User: The target is the Bet v I/Major latex protein domain-containing protein from Papaver nudicaule.

Target sequence: MLTKYLCVNYHTVGGPTIMTKEKITAVDNKNRSITYTVMEGDVMKDFKSFNFNLDVTPKSGATDGTSLVKWSVEYEKLNEDVADPVGILKSIELITTEMNLHLLKQA

Starting binder sequence: SKTFSVEVEAKNLEEKLKKALEALEKGEEDSPIAKKVLSFIAIIIAISIGFYYFGPQPIEDIEADVIWEN

Backbone model:
Amino acid sequence: MLTKYLCVNYHTVGGPTIMTKEKITAVDNKNRSITYTVMEGDVMKDFKSFNFNLDVTPKSGATDGTSLVKWSVEYEKLNEDVADPVGILKSIELITTEMNLHLLKQA
Amino acid sequence: SKTFSVEVEAKNLEEKLKKALEALEKGEEDSPIAKKVLSFIAIIIAISIGFYYFGPQPIEDIEADVIWEN
């Protein structure tokens, strides 16, 4: 299996540049599923491992191309004092919605 | 390890993902559709982590690079 990393850098207005390195570690096109493993970034300060799984299915009955996107996170905390990262799921829900709407407005 | 999940509605992502994953299965990882879709997903992940740790912030620039490793 070929191994590729994706390195994302984004610069906040008036704030820091934030870096995340991610590796695709699983692909299953039968189920429209892909897994990204975080290799470097802020989550690695609190977690020994952190994986994002994405599953995408068409929404039943939709005629406008609406899909249901299921994000799952799988992780191992560095220690017992680390909180469960439920806030990441809330953020990913918001960002998925915002970015998908942005893509629909572009040609 | 633990698993948590959320479902979100999105437009046109299923078909785009299908094409991107077909390209990956064929070893065409440098295809334009594969790079666009994989980078799109990577950007969502990265921004979601950043918002979690630093709070929501307006974003000035985003760059996603694909780095080849043996």

Expert: All structures and binding effects discussed here are computed predictions rather than measurements.

User: Round 1 combines K2R and E63T in the binder's strands. K2 pairs with target Y75 and forms a salt bridge to D84; E63 pairs with target N9. Would this variant be a stronger or weaker candidate?

Expert: Neither; it is predicted to be equivalent, so the parent sequence stays. Arginine keeps the salt bridge, though near the target's positive K77. Both backbone pairings survive, probably because they depend little on the side chain.

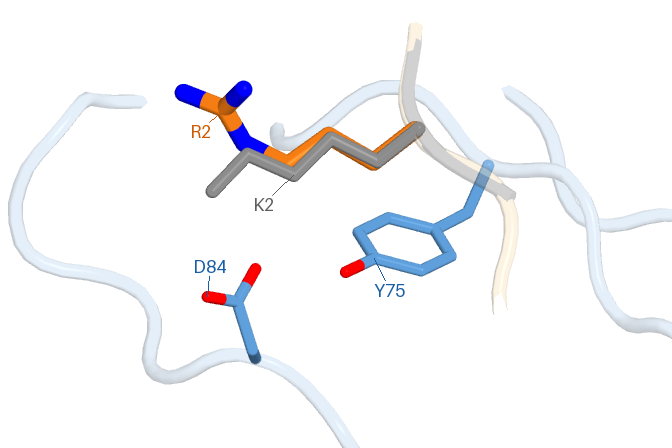
K2R beside target Y75 and D84, with the old side chain gray, the new one orange and target residues blue. In every panel, a dashed line is a polar contact in that particular model; some don't hold up in repeat predictions, and the text doesn't count them.

User: Round 2 is K11E. Binder K11 ends the first strand, bridging to target D64, touching L104 and hydrogen-bonding to N100 through its backbone. Weaker or stronger?

Expert: Neither, in the predictions. Glutamate loses those interactions and only grazes target D64, G65 and L104, suggesting that this salt bridge contributes little.

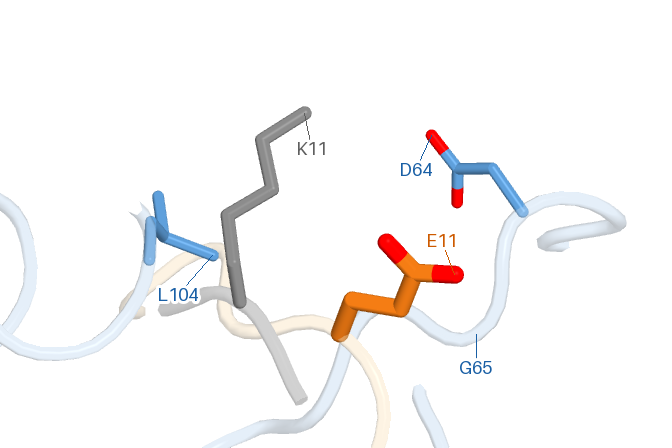
K11E near target D64, G65 and L104, with the old binder overlaid on the new pose.

User: Round 3 brings S1E and I41E. S1 skims target E74 and Y75; I41, in the binder's second helix, rests against target Y36, L54 and W71. Would these be expected to raise or lower binding?

Expert: Lower it, most likely, so both are dropped. E41 hydrogen-bonds to target Y36 but loses W71, while E1 sits near the negative E74, and binder K2 loses its backbone pairing. Burying a charge among hydrophobic residues and bringing like charges together could each be costly.

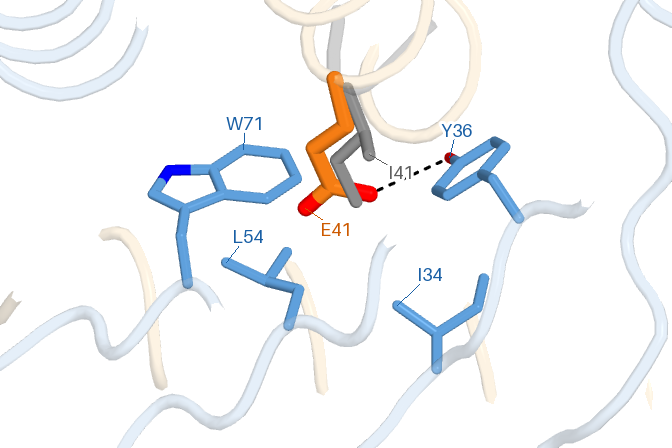
I41E among target I34, Y36, L54 and W71.

User: Round 4 is F54M, also in the second helix, where F54 touches target I18 and D42. Should I expect binding to stay intact or change?

Expert: It is predicted to stay intact. Methionine keeps target I18 and trades D42 for P16, so a flexible hydrophobic chain apparently substitutes for the ring.

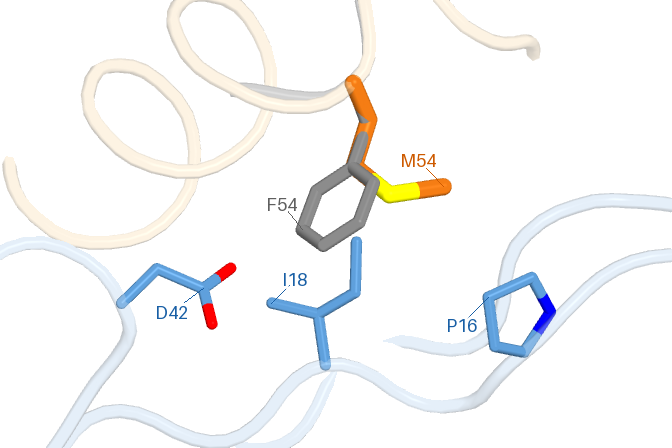
F54M with target P16, I18 and D42.

User: Round 5 tries S5D in the first strand. S5 touches target K70 and hydrogen-bonds to S72. Is that a stronger or weaker candidate?

Expert: Neither; the computed result is similar. Aspartate touches both target residues but loses the hydrogen bond and forms no salt bridge with K70, so its charge seems to add little.

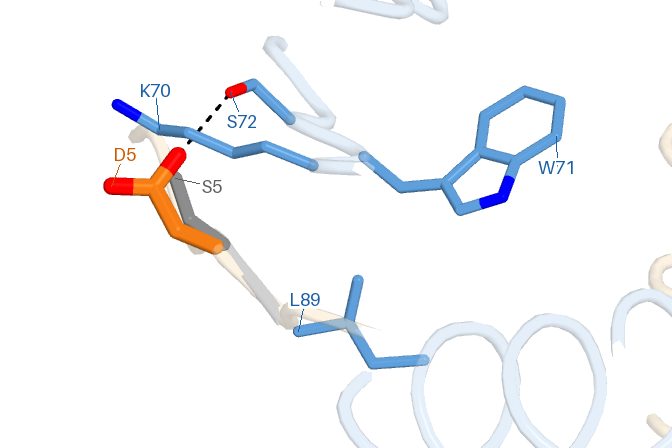
S5D alongside target K70, W71, S72 and L89.

User: Round 6 is T3K. On the same strand, T3 only brushes target S72, V73 and E74. Weaker or stronger?

Expert: Stronger, by prediction, and this becomes the parent sequence. K3 and binder S5 now both lie against target S72, although binder F4 and V6 lose some contact. Lysine's reach may help, as may a positive charge near target E74, but no salt bridge appears.

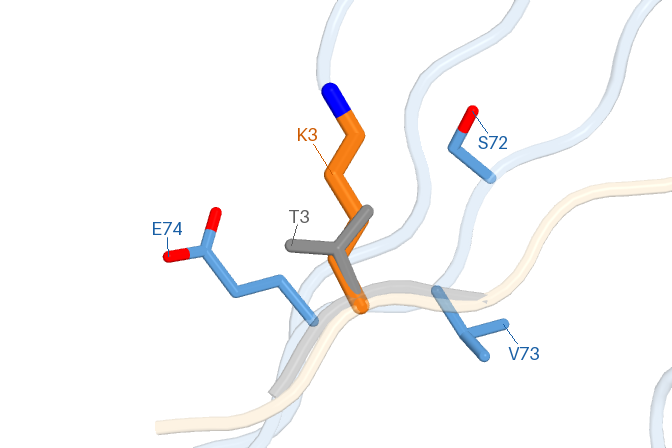
T3K beside target S72, V73 and E74.

User: Round 7 combines K3T with F54K. K3 touches target S72, and F54 meets target I18 and D42. Would you expect higher or lower binding?

Expert: Lower, most likely, so the parent sequence keeps K3 and F54. T3 makes only glancing contact, while K54 retains target I18 and forms a salt bridge to D42. Undoing the previous gain plausibly contributes; the effect of K54 alone is unknown.

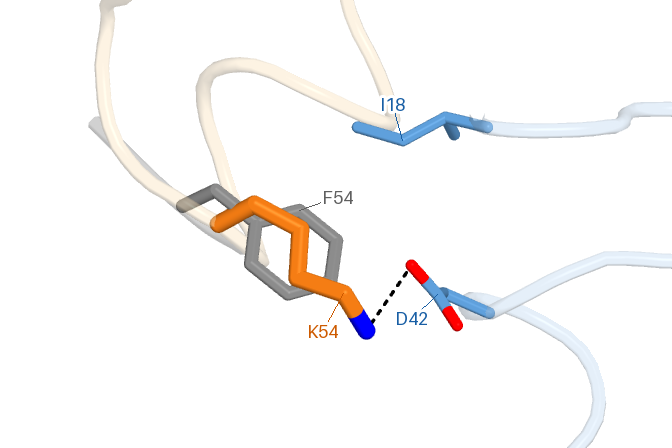
F54K with target I18 and D42.

User: Round 8 is K11R. In the parent sequence, K11 contacts target D64, T66, N100 and L104. Should binding hold or change?

Expert: It should hold, according to the predictions. Arginine hydrogen-bonds to the backbone of target D64 instead of forming the salt bridge, and keeps N100 and L104. Again, the bridge looks dispensable.

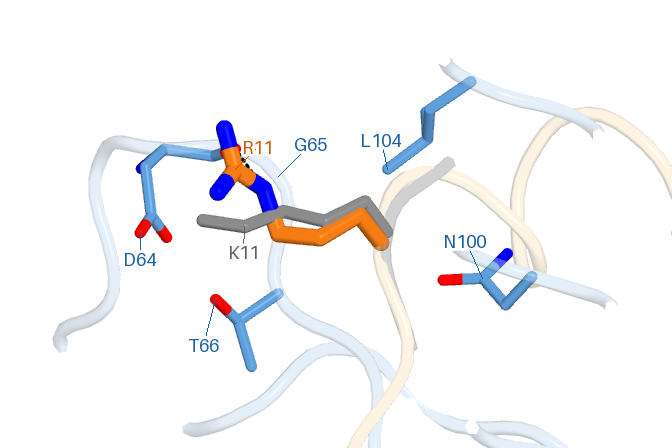
K11R near target D64, G65, T66, N100 and L104.

User: Round 9 pairs K11N with A42Y. K11 has those same contacts, and A42, in the second helix, touches target L6. Does this make a stronger or weaker candidate?

Expert: Neither; it is modelled as equivalent. N11 keeps only target N100. Y42 reaches much further, hydrogen-bonding to the backbone of target L6, T20 and E22, but binder I43, I45 and P58 lose contacts. There seems to be room for a ring, with gains and losses perhaps cancelling.

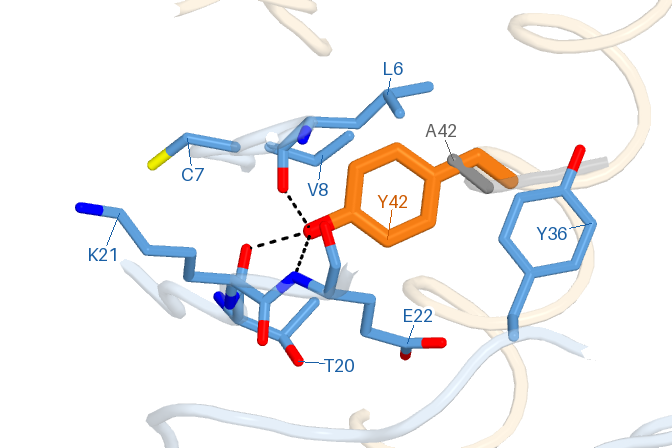
A42Y among target L6, C7, V8, T20, K21, E22 and Y36.

User: Round 10 is W68H, in the second strand, where W68 lies against target K4. Weaker or stronger?

Expert: Neither, as computed. Histidine still meets target K4, so the smaller ring appears sufficient.

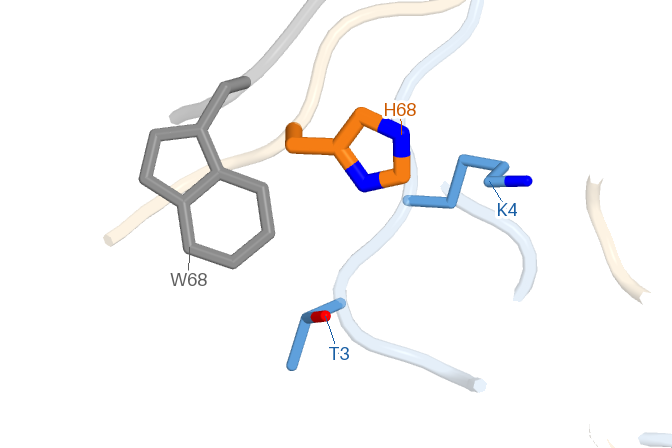
W68H beside target T3 and K4.

User: Round 11 is Y52W. In the second helix, Y52 rests on target P85, G87 and I88. Would this be expected to raise or lower binding?

Expert: Neither; binding would likely be unchanged. Tryptophan covers the same target residues, suggesting that either aromatic face serves.

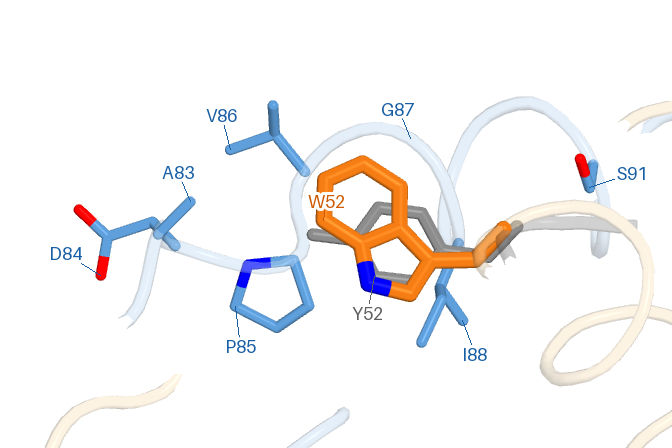
Y52W against the target stretch from A83 to I88, and S91.

User: Round 12 brings V8W and I49M. Binder V8 pairs with target V69 and touches E93 and T96; I49, in the second helix, meets target V43 and F52. Should I expect binding to stay intact or change?

Expert: Expect a change for the worse, so neither is kept. W8 adds side-chain contact with target V69 and W71, and M49 adds T20 and V38. However, binder A10 and K11 lose their hold on target N100, and K11 also leaves L104. The bulky tryptophan may push the strand away from that helix, though methionine could share responsibility.

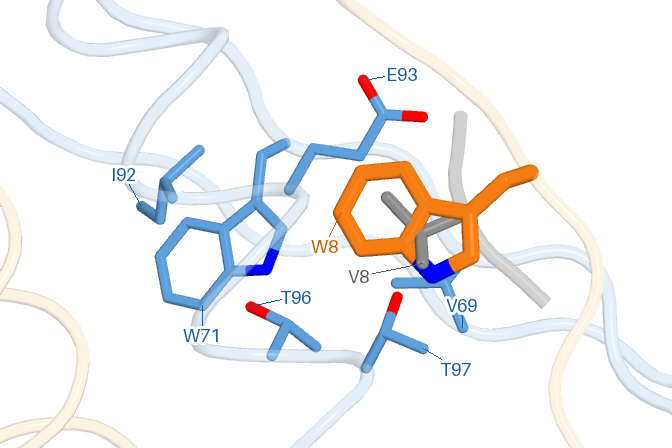
V8W among target V69, W71, I92, E93, T96 and T97.

User: Round 13 is E69D. Near the binder's end, E69 touches target Y5 and sits close to the negative E40. Stronger or weaker as a candidate?

Expert: Neither, the predictions suggest. The shorter aspartate leaves both and touches target T3 instead, so this end seems adaptable.

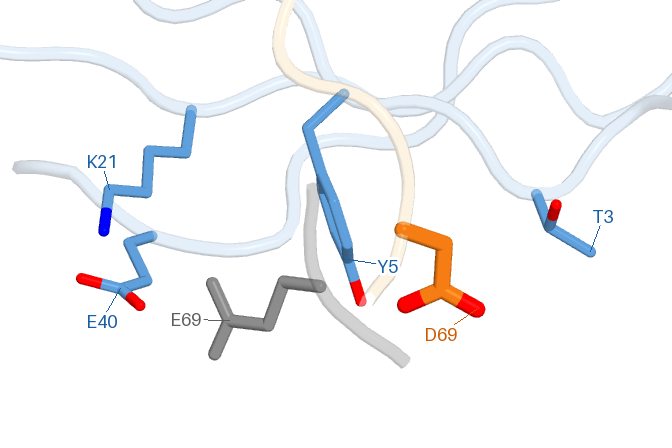
E69D with target T3, Y5, K21 and E40.

User: Round 14 combines I44V and E60S. Helical I44 contacts target W71, I92, I95, T96 and M99; E60, in a loop, pairs with target H11 and touches V13. Weaker or stronger?

Expert: Neither, by prediction. Valine loses only target T96, probably preserving enough hydrophobic contact. Serine gives up V13 but keeps the backbone pairing and adds a hydrogen bond to H11.

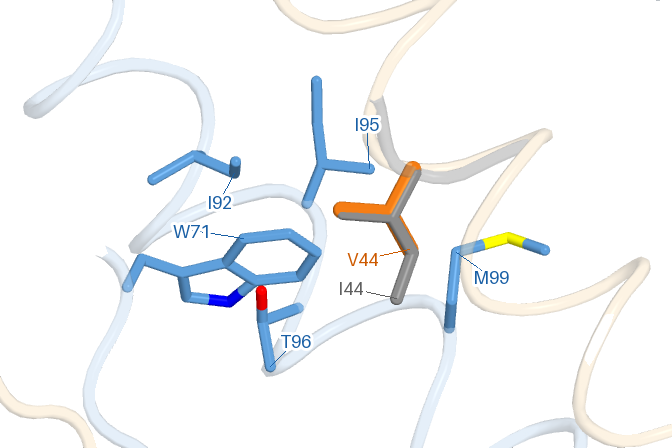
I44V among target W71, I92, I95, T96 and M99.

User: Round 15 has Y53F and D61S. Helical Y53 touches target D42 and V43 and hydrogen-bonds to D46; D61, in the loop, pairs with target H11. Is binding expected to rise or fall?

Expert: Neither; it would likely stay level. Phenylalanine loses target D46 but keeps D42 and V43, and serine preserves the backbone pairing. The tyrosine hydroxyl appears optional.

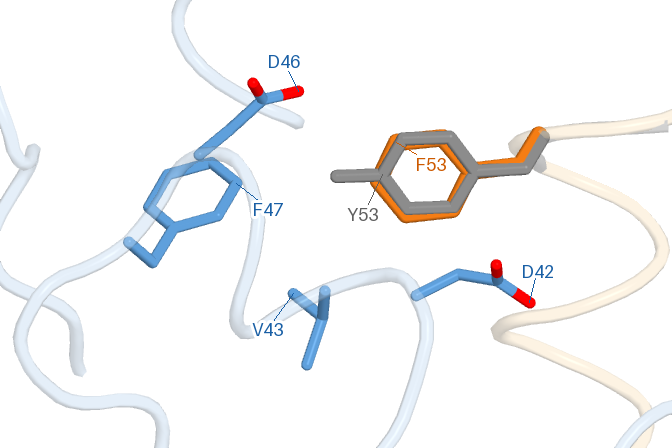
Y53F near target D42, V43, D46 and F47.

User: Round 16 tries E14D and E25S in the first helix. E14 bridges to target R32, touches V56, T57 and P58, and bonds to S67 through its backbone. E25 just grazes target N29. Should binding hold or change?

Expert: It is expected to hold. Aspartate retains the salt bridge and the other partners, so either acid seems to fit. S25 makes no lasting contact, but there was little to lose.

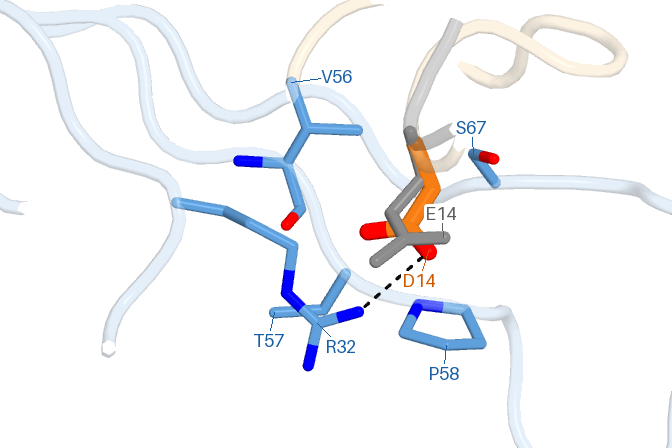
E14D with target R32, V56, T57, P58 and S67.

User: Round 17 combines V6S and L24F. Binder V6 pairs with target W71 and touches L89; L24, in the first helix, hardly reaches target V27. Would this be a stronger or weaker candidate?

Expert: Stronger, the predictions indicate, and both mutations enter the parent sequence. S6 keeps its partners and hydrogen-bonds to target E93, while F24 spreads across target M1, L2, I24 and V27. The polar bond, the wider hydrophobic contact or both could be responsible. The second strand also shifts register, with binder E63 now pairing with target H11.

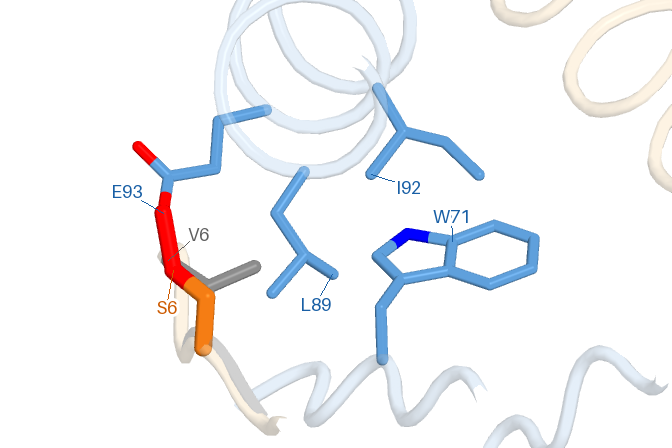
V6S beside target W71, L89, I92 and E93.

User: Which design is best overall, and what does this target want from a binder?

Expert: The best carries T3K, V6S and L24F and is predicted to bind better than the starting design, with a confidently modelled interface.

Final binder sequence: SKKFSSEVEAKNLEEKLKKALEAFEKGEEDSPIAKKVLSFIAIIIAISIGFYYFGPQPIEDIEADVIWEN

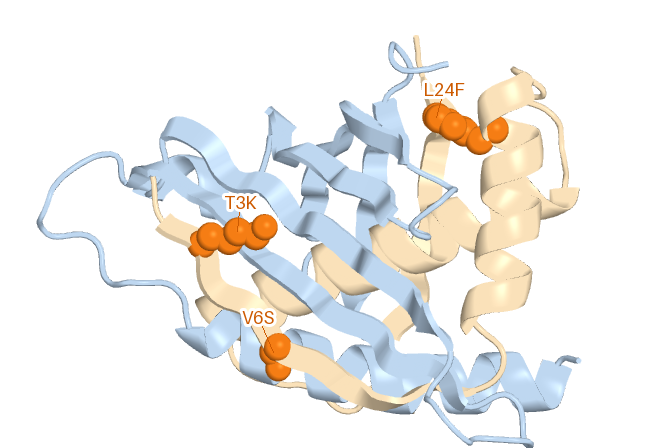
The final complex, with the target pale blue, the binder pale orange and side chains that differ from the start as orange spheres.

The predictions favor a binder that pairs its strands with the target's, along S67 to Y75 and Y5 to H11, and sets a hydrophobic helix between them. On the first strand, they favor lysine at binder position 3 and a compact residue at 8. Serine at 6, facing target E93, and phenylalanine at 24, covering target M1, L2, I24 and V27, are favored as a pair.

In the second helix, the modelled interface relies on hydrophobic residues at binder positions 41, 44, 45 and 49, with aromatics at 52 and 53 and phenylalanine or methionine at 54. Either acid at 14 suits target R32. Binder positions 5, 11, 68 and 69 look permissive.

The predictions argue against acids at binder positions 1 and 41, tryptophan at 8 with methionine at 49, and threonine at 3 with lysine at 54, each judged as a pair. Extra contacts or a new salt bridge do not by themselves bring better predicted binding.